# Fitting an antibody to a lysine-rich patch of a PepSY domain

The site on this PepSY domain-containing protein from Paenibacillus posed an awkward chemical problem. It was rich in lysines, acidic residues and amides, all well solvated by water. A binder had to repay the cost of removing that water, with little hydrophobic surface to help.

Target sequence: MEKQAKISKEKSNALALEQVKGTVNQTELEDENGAIVYSVEITNNKKEVTEVKVDAVTGKIVKVEKADASDSDSNQAEDTETADE

Starting antibody Fv: VH: EVQLQESGPGLVKPSETLSLTCTVSGFTFSKYSISWVRQPPGKGLEWLGVMYPDGETDYNSVFKSRLTISKDNSKNQVSLKLSSVTAADTAVYYCARNEFFYGTPEYWGQGTLVTVSS VL: DIVLTQSPDSLAVSLGERATINCRASESLYDGLYGDLHWFQQKPGQPPKLLIYRASTRASGIPDRFSGSGSRTDFTLTISSLQAEDVAVYYCHQDTYYGDTFGGGTKVEIK

A model of the two together, with the target as the first chain:
């Protein structure tokens, strides 16, 4: 499998921060069905955590999803509002 | 559909505790902050405090000594308690959820009027 | 605490004319990327409605005649062509890590 990331982790963080206000906690490069994405985790000033998936080749925002601020309540349904089209 | 609804007694006696509940639906309650805001009749908006997803709170410093915000995840409820009320605490009380991408209150309840009177 | 000072307290504007509302923060709201200043509209008997967030971005469904500008301490809401349904009280709001505060409000009326 050939990996073709064309944008940097730092650029991916900047693109995600244009969508979601906050501080980047971590960024991981992932392989999703042969597509390479950065998964950028951002915490806002209200302690809400958002995961933003950025296409590592194009920089397009693929998905935006709210996540738990902690692991203490794993039985909550995920709240998904997506910016990808 | 995101919905918030305030409920509680409409009349509270001076020196007693005002107690309100915000019941939410249409989103995963544990992932969002819920804020309390009030508005005295004919006056402006006053931010009271916030319940964070992790269960911590922050309060407006003016009210901090009298104010407690708590939540019950199993009931999708955030509660507000304001102790030692006076006529100055008469207001419409709102709960609100932040905008999805930013920490700005976008979804508001209809508000509930609480009157402090003998 | 950050104090938001709105001016004017009220204004009367003819239909179709420009209304300008100012909000001044006691401390800079710049956080490295954004202005943490937002604008709300409130009509009688209704909860506040978000108009503009992050100084200049219109919320979903808000008409183009509403625009926001400014940075750091000085912010402006502009209604480019006032319509009858724009009669309301307008509030600025900030949500920095220091906590949230609202401005005192500006009542907009038809002249």
């Amino acid at each position: 499998m050939e990996k073709q990331a064309k944008i940097s982790k730092e650029k991916s963080n900047a693109l995600a921060l244009e969508q979601v206000k906050g501080t980047v906690n971590q960024t991981e490069l992932e392989d999703e069905n042969g597509a390479i994405v950065y998964s950028v985790e951002i915490t806002n000033n209200k302690k809400e955590v958002t995961e933003v998936k950025v296409d590592a080749v194009t920089g397009k925002i693929v998905k935006v999803e709210k996540a738990d601020a902690s692991d203490s309540d794993s039985n909550q349904a995920e709240d998904t509002e997506t910016a990808d089209e | 559909e995101v919905q918030l609804q305030e409920s509680g007694p409409g009349l509270v006696k001076p020196s007693e505790t005002l107690s309100l509940t915000c019941t939410v639906s249409g989103f995963t309650f544990s992932k969002y902050s819920i804020s309390w805001v009030r508005q005295p009749p004919g006056k402006g908006l006053e931010w009271l405090g916030v319940m964070y997803p992790d269960g911590e709170t922050d309060y407006n410093s003016v009210f901090k000594s009298r104010l407690t915000i708590s939540k019950d995840n199993s009931k999708n409820q955030v509660s507000l308690k304001l102790s030692s009320v006076t006529a100055a605490d008469t207001a419409v009380y709102y709960c609100a959820r932040n905008e999805f991408f930013y920490g700005t209150p976008e979804y508001w309840g209809q508000g509930t009027l609480v009157t402090v009177s003998s | 605490d950050i104090v938001l000072t709105q001016s004017p307290d009220s204004l009367a504007v003819s239909l179709g004319e420009r209304a300008t509302i100012n909000c001044r923060a006691s401390e800079s709201l710049y956080d490295g990327l954004y202005g943490d200043l937002h604008w709300f509209q409130q009509k009688p008997g209704q909860p506040p409605k978000l108009l503009i967030y992050r100084a200049s971005t219109r919320a979903s469904g808000i008409p183009d005649r509403f625009s926001g500008s400014g940075s750091r301490t000085d912010f402006t809401l502009t209604i480019s062509s006032l319509q009858a349904e724009d009669v309301a009280v307008y509030y600025c709001h900030q949500d920095t890590y220091y906590g949230d505060t609202f401005g005192g409000g500006t009542k907009v009326e038809i002249k």

The structures and binding effects described here may be plausible, but all were computed and none was measured. H: and L: mark the antibody's heavy and light chains, and residues without a prefix belong to the target. Numbering runs sequentially along each chain rather than following an antibody scheme. The starting antibody served as the first lead.

## 1. H:Gly103→Asp

According to the prediction, the H:Gly103→Asp variant bound far worse than the current lead. The glycine, in CDR-H3, had grazed Asn44, Asn45 and Lys46, whereas the variant could not be placed reliably on the target. There was probably too little room beside this target loop for a side chain.

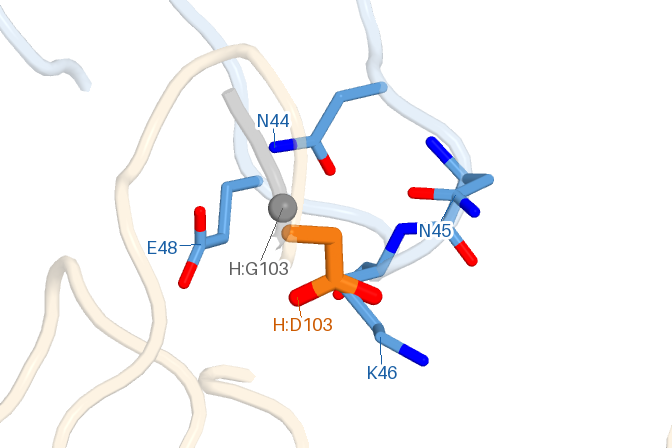
H:Gly103→Asp near Asn44, Asn45 and Lys46, with the old residue gray, the new side chain orange and target residues blue. Here and below, any dashes link polar atoms that lie close in one sampled model; some don't hold up in repeat predictions, and the text doesn't count them.

## 2. H:Asn98→Leu + H:Gly103→Leu + L:Tyr34→Gln

When H:Asn98→Leu + H:Gly103→Leu + L:Tyr34→Gln was introduced, the computed verdict was severe impairment. No dependable pose emerged. Leucine could not reproduce the hydrogen bond from H:Asn98 to Glu48, and CDR-L1 lost a tyrosine that had lain against Lys21 and bonded to the Leu17 backbone. Crowding at H:103 may also have contributed.

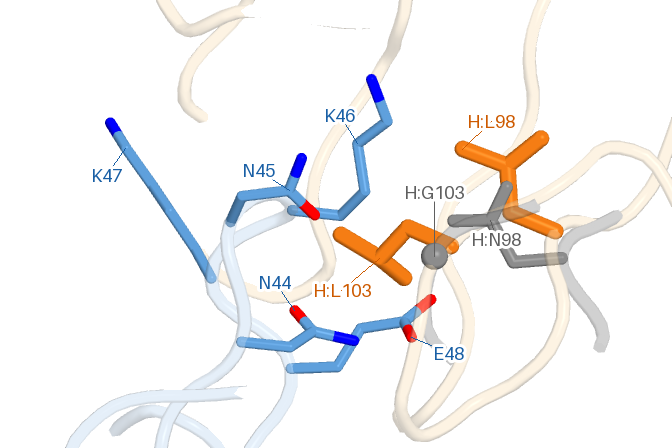
H:Gly103→Leu + H:Asn98→Leu beside the target stretch from Asn44 to Glu48.

## 3. H:Tyr102→Phe

H:Tyr102→Phe: a better predicted binder, which became the current lead. This CDR-H3 residue gave up its hydrogen bonds to the Glu18 and Gln19 backbone but kept its ring against Gln19. Perhaps those bonds had not repaid the cost of desolvating the hydroxyl.

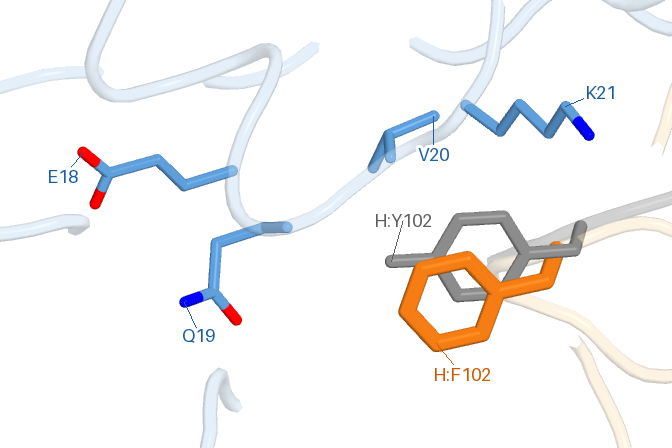
H:Tyr102→Phe with Glu18, Gln19, Val20 and Lys21.

## 4. H:Thr28→Ser + H:Pro53→Ala

The H:Thr28→Ser + H:Pro53→Ala variant was predicted to bind far worse than the current lead. Its placement was uncertain. H:Thr28 had bonded to Asp79 through its backbone, which serine could also do. Suspicion therefore fell on losing the rigid CDR-H2 proline that rested on Lys47 and Glu48, though neither change was tested alone.

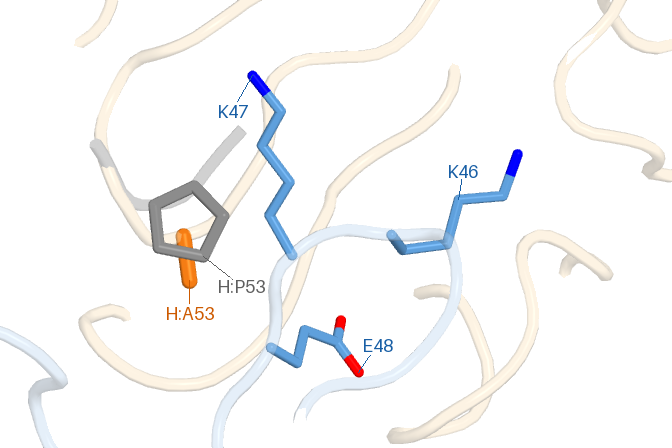
H:Pro53→Ala beside Lys46, Lys47 and Glu48.

## 5. H:Phe102→Glu + L:Leu33→Arg

With H:Phe102→Glu + L:Leu33→Arg, the modelled verdict was improvement, and both changes entered the current lead. The glutamate traded packing on Gln19 for a glancing contact with Lys21. In CDR-L1, the arginine just reached Glu18, where leucine had held no lasting contact. Both charges complemented their target neighbours, but H:Lys31 lost its packing on Asp68 and its salt bridge to Glu78, so the contacts did not readily explain the gain.

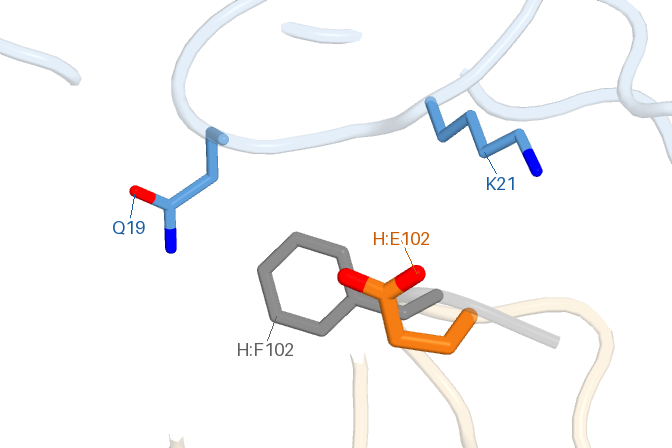
H:Phe102→Glu near Gln19 and Lys21.

## 6. H:Tyr52→His + H:Asn98→Asp

H:Tyr52→His + H:Asn98→Asp: a much worse binder in the calculation, with no trustworthy pose. The CDR-H2 tyrosine had lain along Lys46 and Lys47, and histidine offered less surface. Aspartate put a negative charge where a neutral amide had bonded to Glu48. Either change could have been responsible.

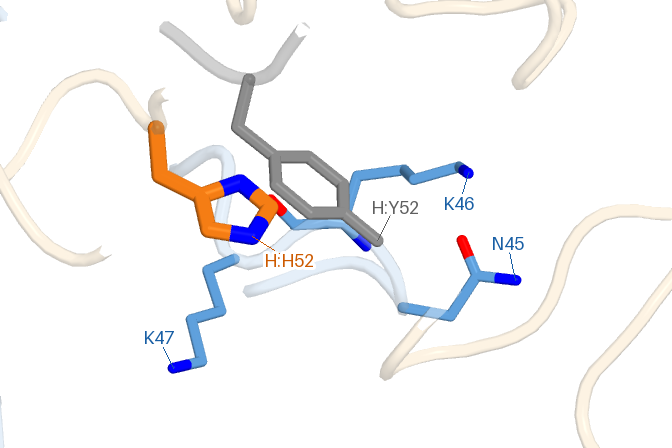
H:Tyr52→His with Asn45, Lys46 and Lys47.

## 7. H:Pro53→Phe + H:Gly103→Asp

By the prediction, H:Pro53→Phe + H:Gly103→Asp bound far worse than the current lead. The proline had pressed against Lys47 and Glu48, and the glycine backbone had bonded to Lys46, but the variant's contacts could not be assigned. Because the aspartate had been damaging alone, this design said little about phenylalanine.

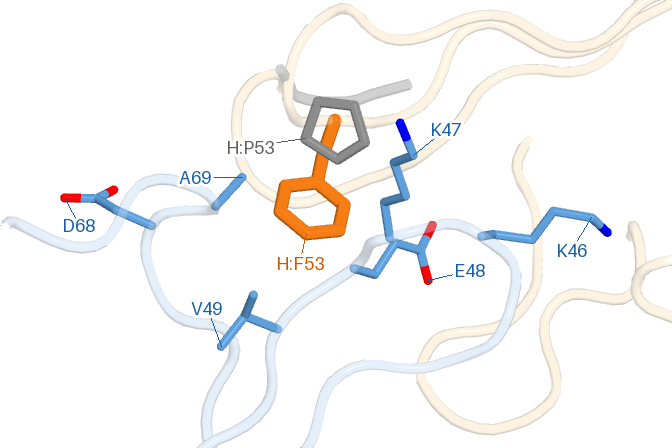
H:Pro53→Phe among Lys46, Lys47, Glu48 and Asp68.

## 8. H:Tyr32→Asp + H:Glu102→Arg

Once H:Tyr32→Asp + H:Glu102→Arg was introduced, predicted binding fell sharply and the pose became unreliable. CDR-H1 lost the ring that had leaned on Lys66, while the charge beside Lys21 turned positive. Lost packing and repulsion were both plausible causes.

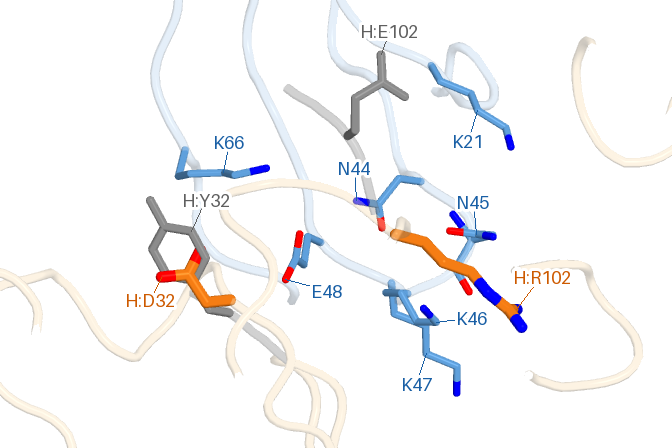
H:Tyr32→Asp + H:Glu102→Arg with Lys21, Glu48 and Lys66.

## 9. H:Tyr32→Phe

H:Tyr32→Phe: essentially no change in predicted binding, so the current lead kept its tyrosine. Both rings rested on Lys66, suggesting that the hydroxyl added little here.

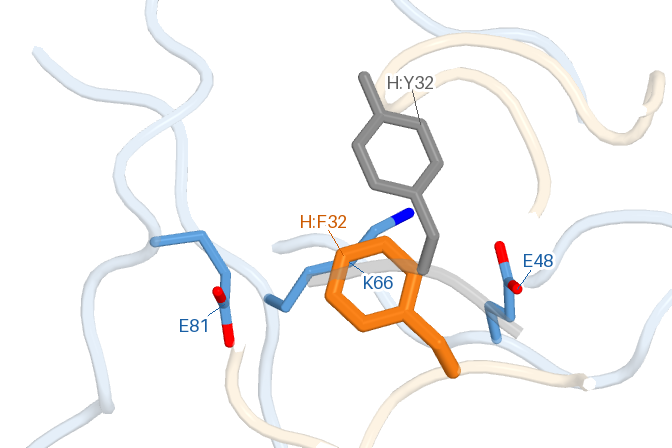
H:Tyr32→Phe near Glu48, Lys66 and Glu81.

## 10. H:Phe100→Tyr + H:Phe101→Gln + L:Arg33→Lys

The H:Phe100→Tyr + H:Phe101→Gln + L:Arg33→Lys variant was computed to bind worse than the current lead. H:Phe100 had covered Val64, Glu65 and Lys66 and made a backbone hydrogen bond to Lys66, but the pose shifted and tyrosine found no stable partner. H:Gln101 met Val20 instead of Gln19 and Val64, and L:Lys33 lost the faint contact with Glu18, although H:Lys31 regained Asp68. Making the two CDR-H3 residues more polar may have loosened a hydrophobic anchor.

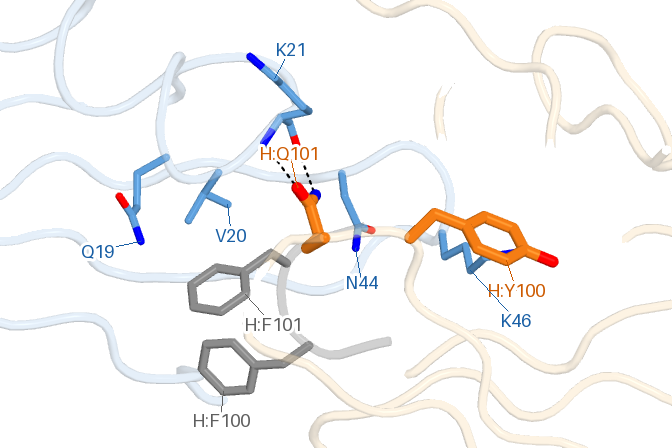
H:Phe100→Tyr + H:Phe101→Gln with Gln19, Val20 and Lys21.

## 11. L:Arg54→Glu

With L:Arg54→Glu, the predicted verdict was a large impairment. The CDR-L2 arginine had only brushed Lys21, and glutamate formed a salt bridge with it, so the contacts did not explain the loss. One possibility was repulsion from H:Glu102, which sat near the same lysine.

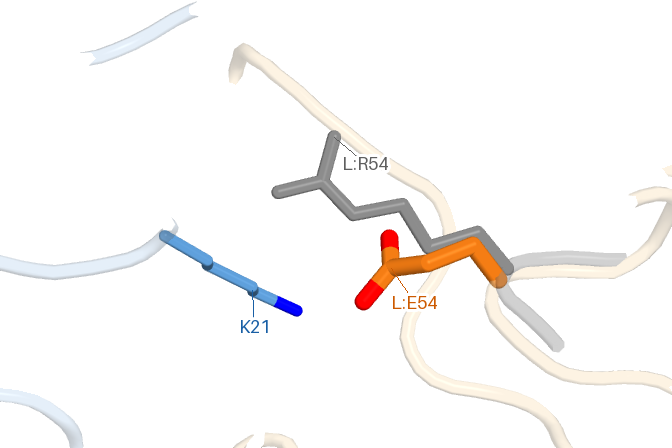
L:Arg54→Glu beside Lys21.

## 12. H:Phe101→Tyr + L:Asp95→Lys

H:Phe101→Tyr + L:Asp95→Lys: a far worse modelled binder, lacking a credible pose. The ring that had touched Gln19 and Val64 gained a hydroxyl. The CDR-L3 aspartate, whose backbone had bonded to Asn45, became a positive residue facing a lysine-rich surface. Either repulsion or an ill-fitting hydroxyl could have done the harm.

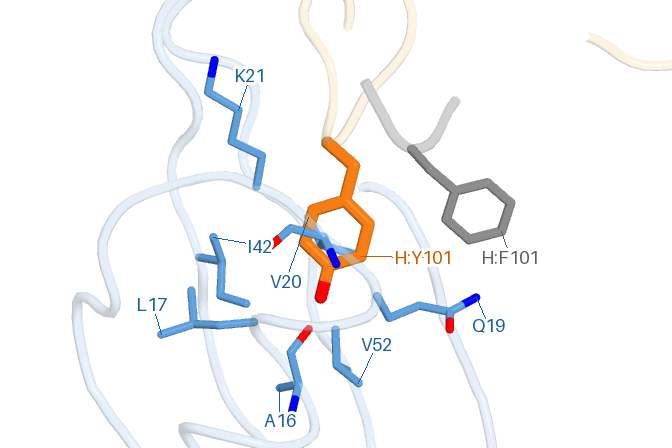
H:Phe101→Tyr among Leu17, Gln19, Val20 and Lys21.

## 13. H:Phe29→Leu + H:Glu102→Phe + L:Arg54→Glu

According to the prediction, H:Phe29→Leu + H:Glu102→Phe + L:Arg54→Glu bound better than the current lead, and all three changes were carried forward. H:Phe102 lay against Gln19 and Lys21, while L:Glu54 both packed against Lys21 and paired with its charge. Neither residue at H:29 held a target contact, but neighbouring H:Ser30 gained packing on Asp68 and hydrogen bonds to Asp68 and the Ala69 backbone. H:Lys31 lost its bond to the Lys66 backbone.

The contrast with design 11 showed how much context mattered. Removing the acid at H:102 may have let L:Glu54 serve Lys21 without repulsion, and H:Leu29 may have reshaped CDR-H1. Their contributions were not separated.

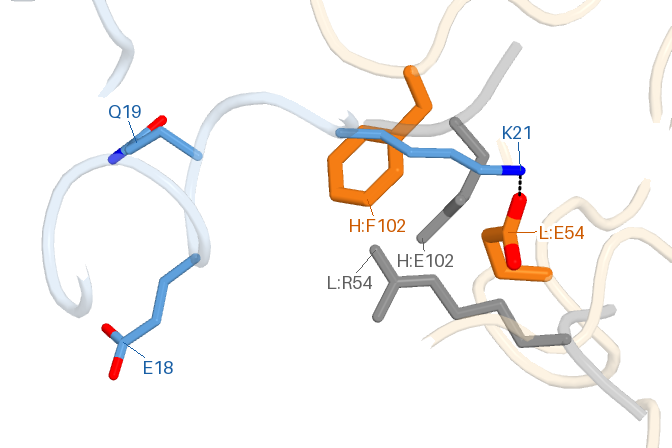
H:Glu102→Phe + L:Arg54→Glu with Glu18, Gln19 and Lys21.

## 14. H:Ser30→Phe + H:Gly103→Tyr + L:Tyr97→His

When H:Ser30→Phe + H:Gly103→Tyr + L:Tyr97→His was introduced, computed binding dropped steeply and no convincing pose remained. Phenylalanine lacked the serine hydroxyl for bonding to Asp68, and tyrosine added bulk where glycine had skimmed Asn44 and Lys46. L:Tyr97 had met Asn45 only lightly, making its replacement a less obvious suspect.

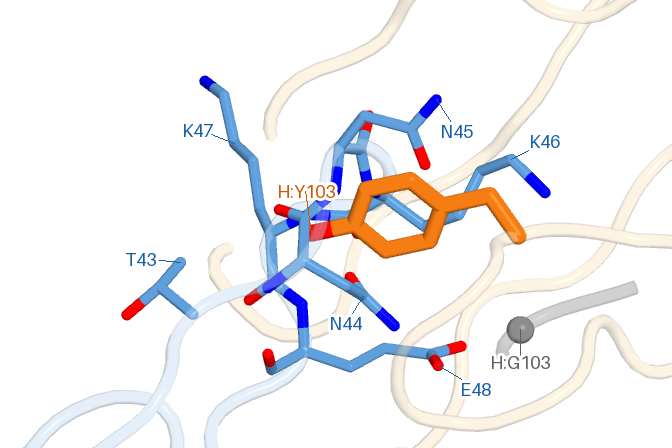
H:Gly103→Tyr beside the target stretch from Thr43 to Glu48.

## 15. H:Tyr32→Phe + H:Phe102→Pro

H:Tyr32→Phe + H:Phe102→Pro: a much worse predicted binder, whose position on the target was unresolved. Phenylalanine at H:32 had preserved the Lys66 contact harmlessly in design 9, albeit in an earlier lead. Proline was thus the likelier cause, since it removed the ring on Gln19 and Lys21 and could have distorted CDR-H3.

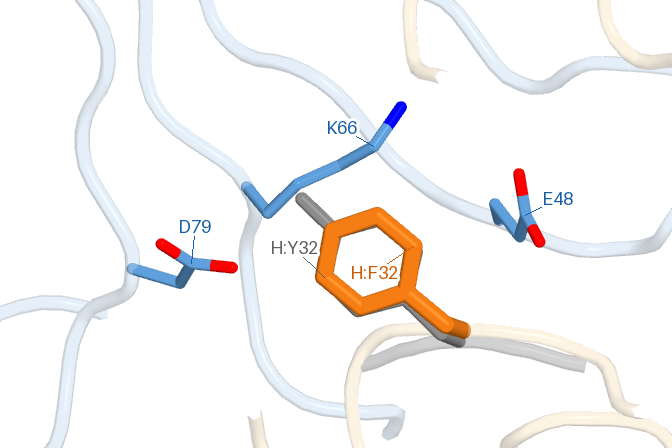
H:Tyr32→Phe with Glu48, Lys66 and Asp79.

## What this target wants from a binder

Design 13 was the best overall, with a confidently modelled interface and far better predicted binding than the start. Its net changes were H:Phe29→Leu + H:Tyr102→Phe + L:Leu33→Arg + L:Arg54→Glu.

Final sequence: VH: EVQLQESGPGLVKPSETLSLTCTVSGFTLSKYSISWVRQPPGKGLEWLGVMYPDGETDYNSVFKSRLTISKDNSKNQVSLKLSSVTAADTAVYYCARNEFFFGTPEYWGQGTLVTVSS VL: DIVLTQSPDSLAVSLGERATINCRASESLYDGRYGDLHWFQQKPGQPPKLLIYEASTRASGIPDRFSGSGSRTDFTLTISSLQAEDVAVYYCHQDTYYGDTFGGGTKVEIK

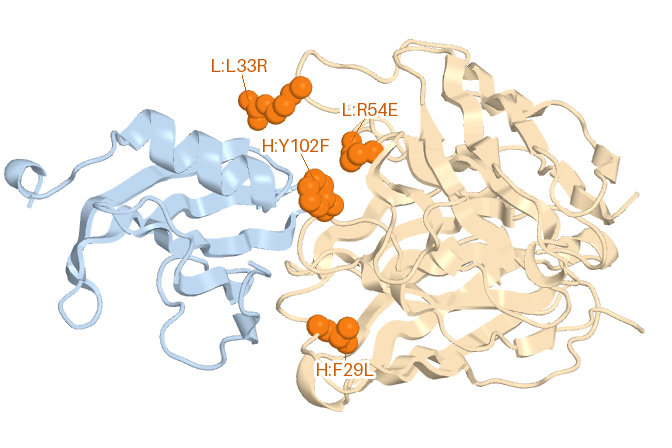
The final complex, with the target pale blue, the binder pale orange and side chains that differ from the start as orange spheres.

The predictions favored rings laid against the carbon-rich parts of this polar surface: H:Phe100 across Thr50 and Val64 to Lys66, H:Phe101 and H:Phe102 around Gln19 and Lys21, and tyrosine or phenylalanine at H:32 on Lys66. Every lead also kept H:Tyr52 and H:Pro53 along Lys46 to Glu48, although these were never changed singly.

Around the rings, the favored design supplied matched polar partners. L:Asp36 and L:Glu54 paired with Lys21, and H:Asp54 with Lys47. Small, neutral H:Ser30, H:Ser33 and H:Asn98 provided hydrogen bonds to Asp68, the Lys46 backbone and Glu48.

The predictions argued for keeping glycine at H:103 and against placing acids at both H:102 and L:54. More tentatively, because the changes came in groups, they disfavored proline or arginine at H:102, lysine at L:95, and more polar replacements for H:Phe100 and H:Phe101.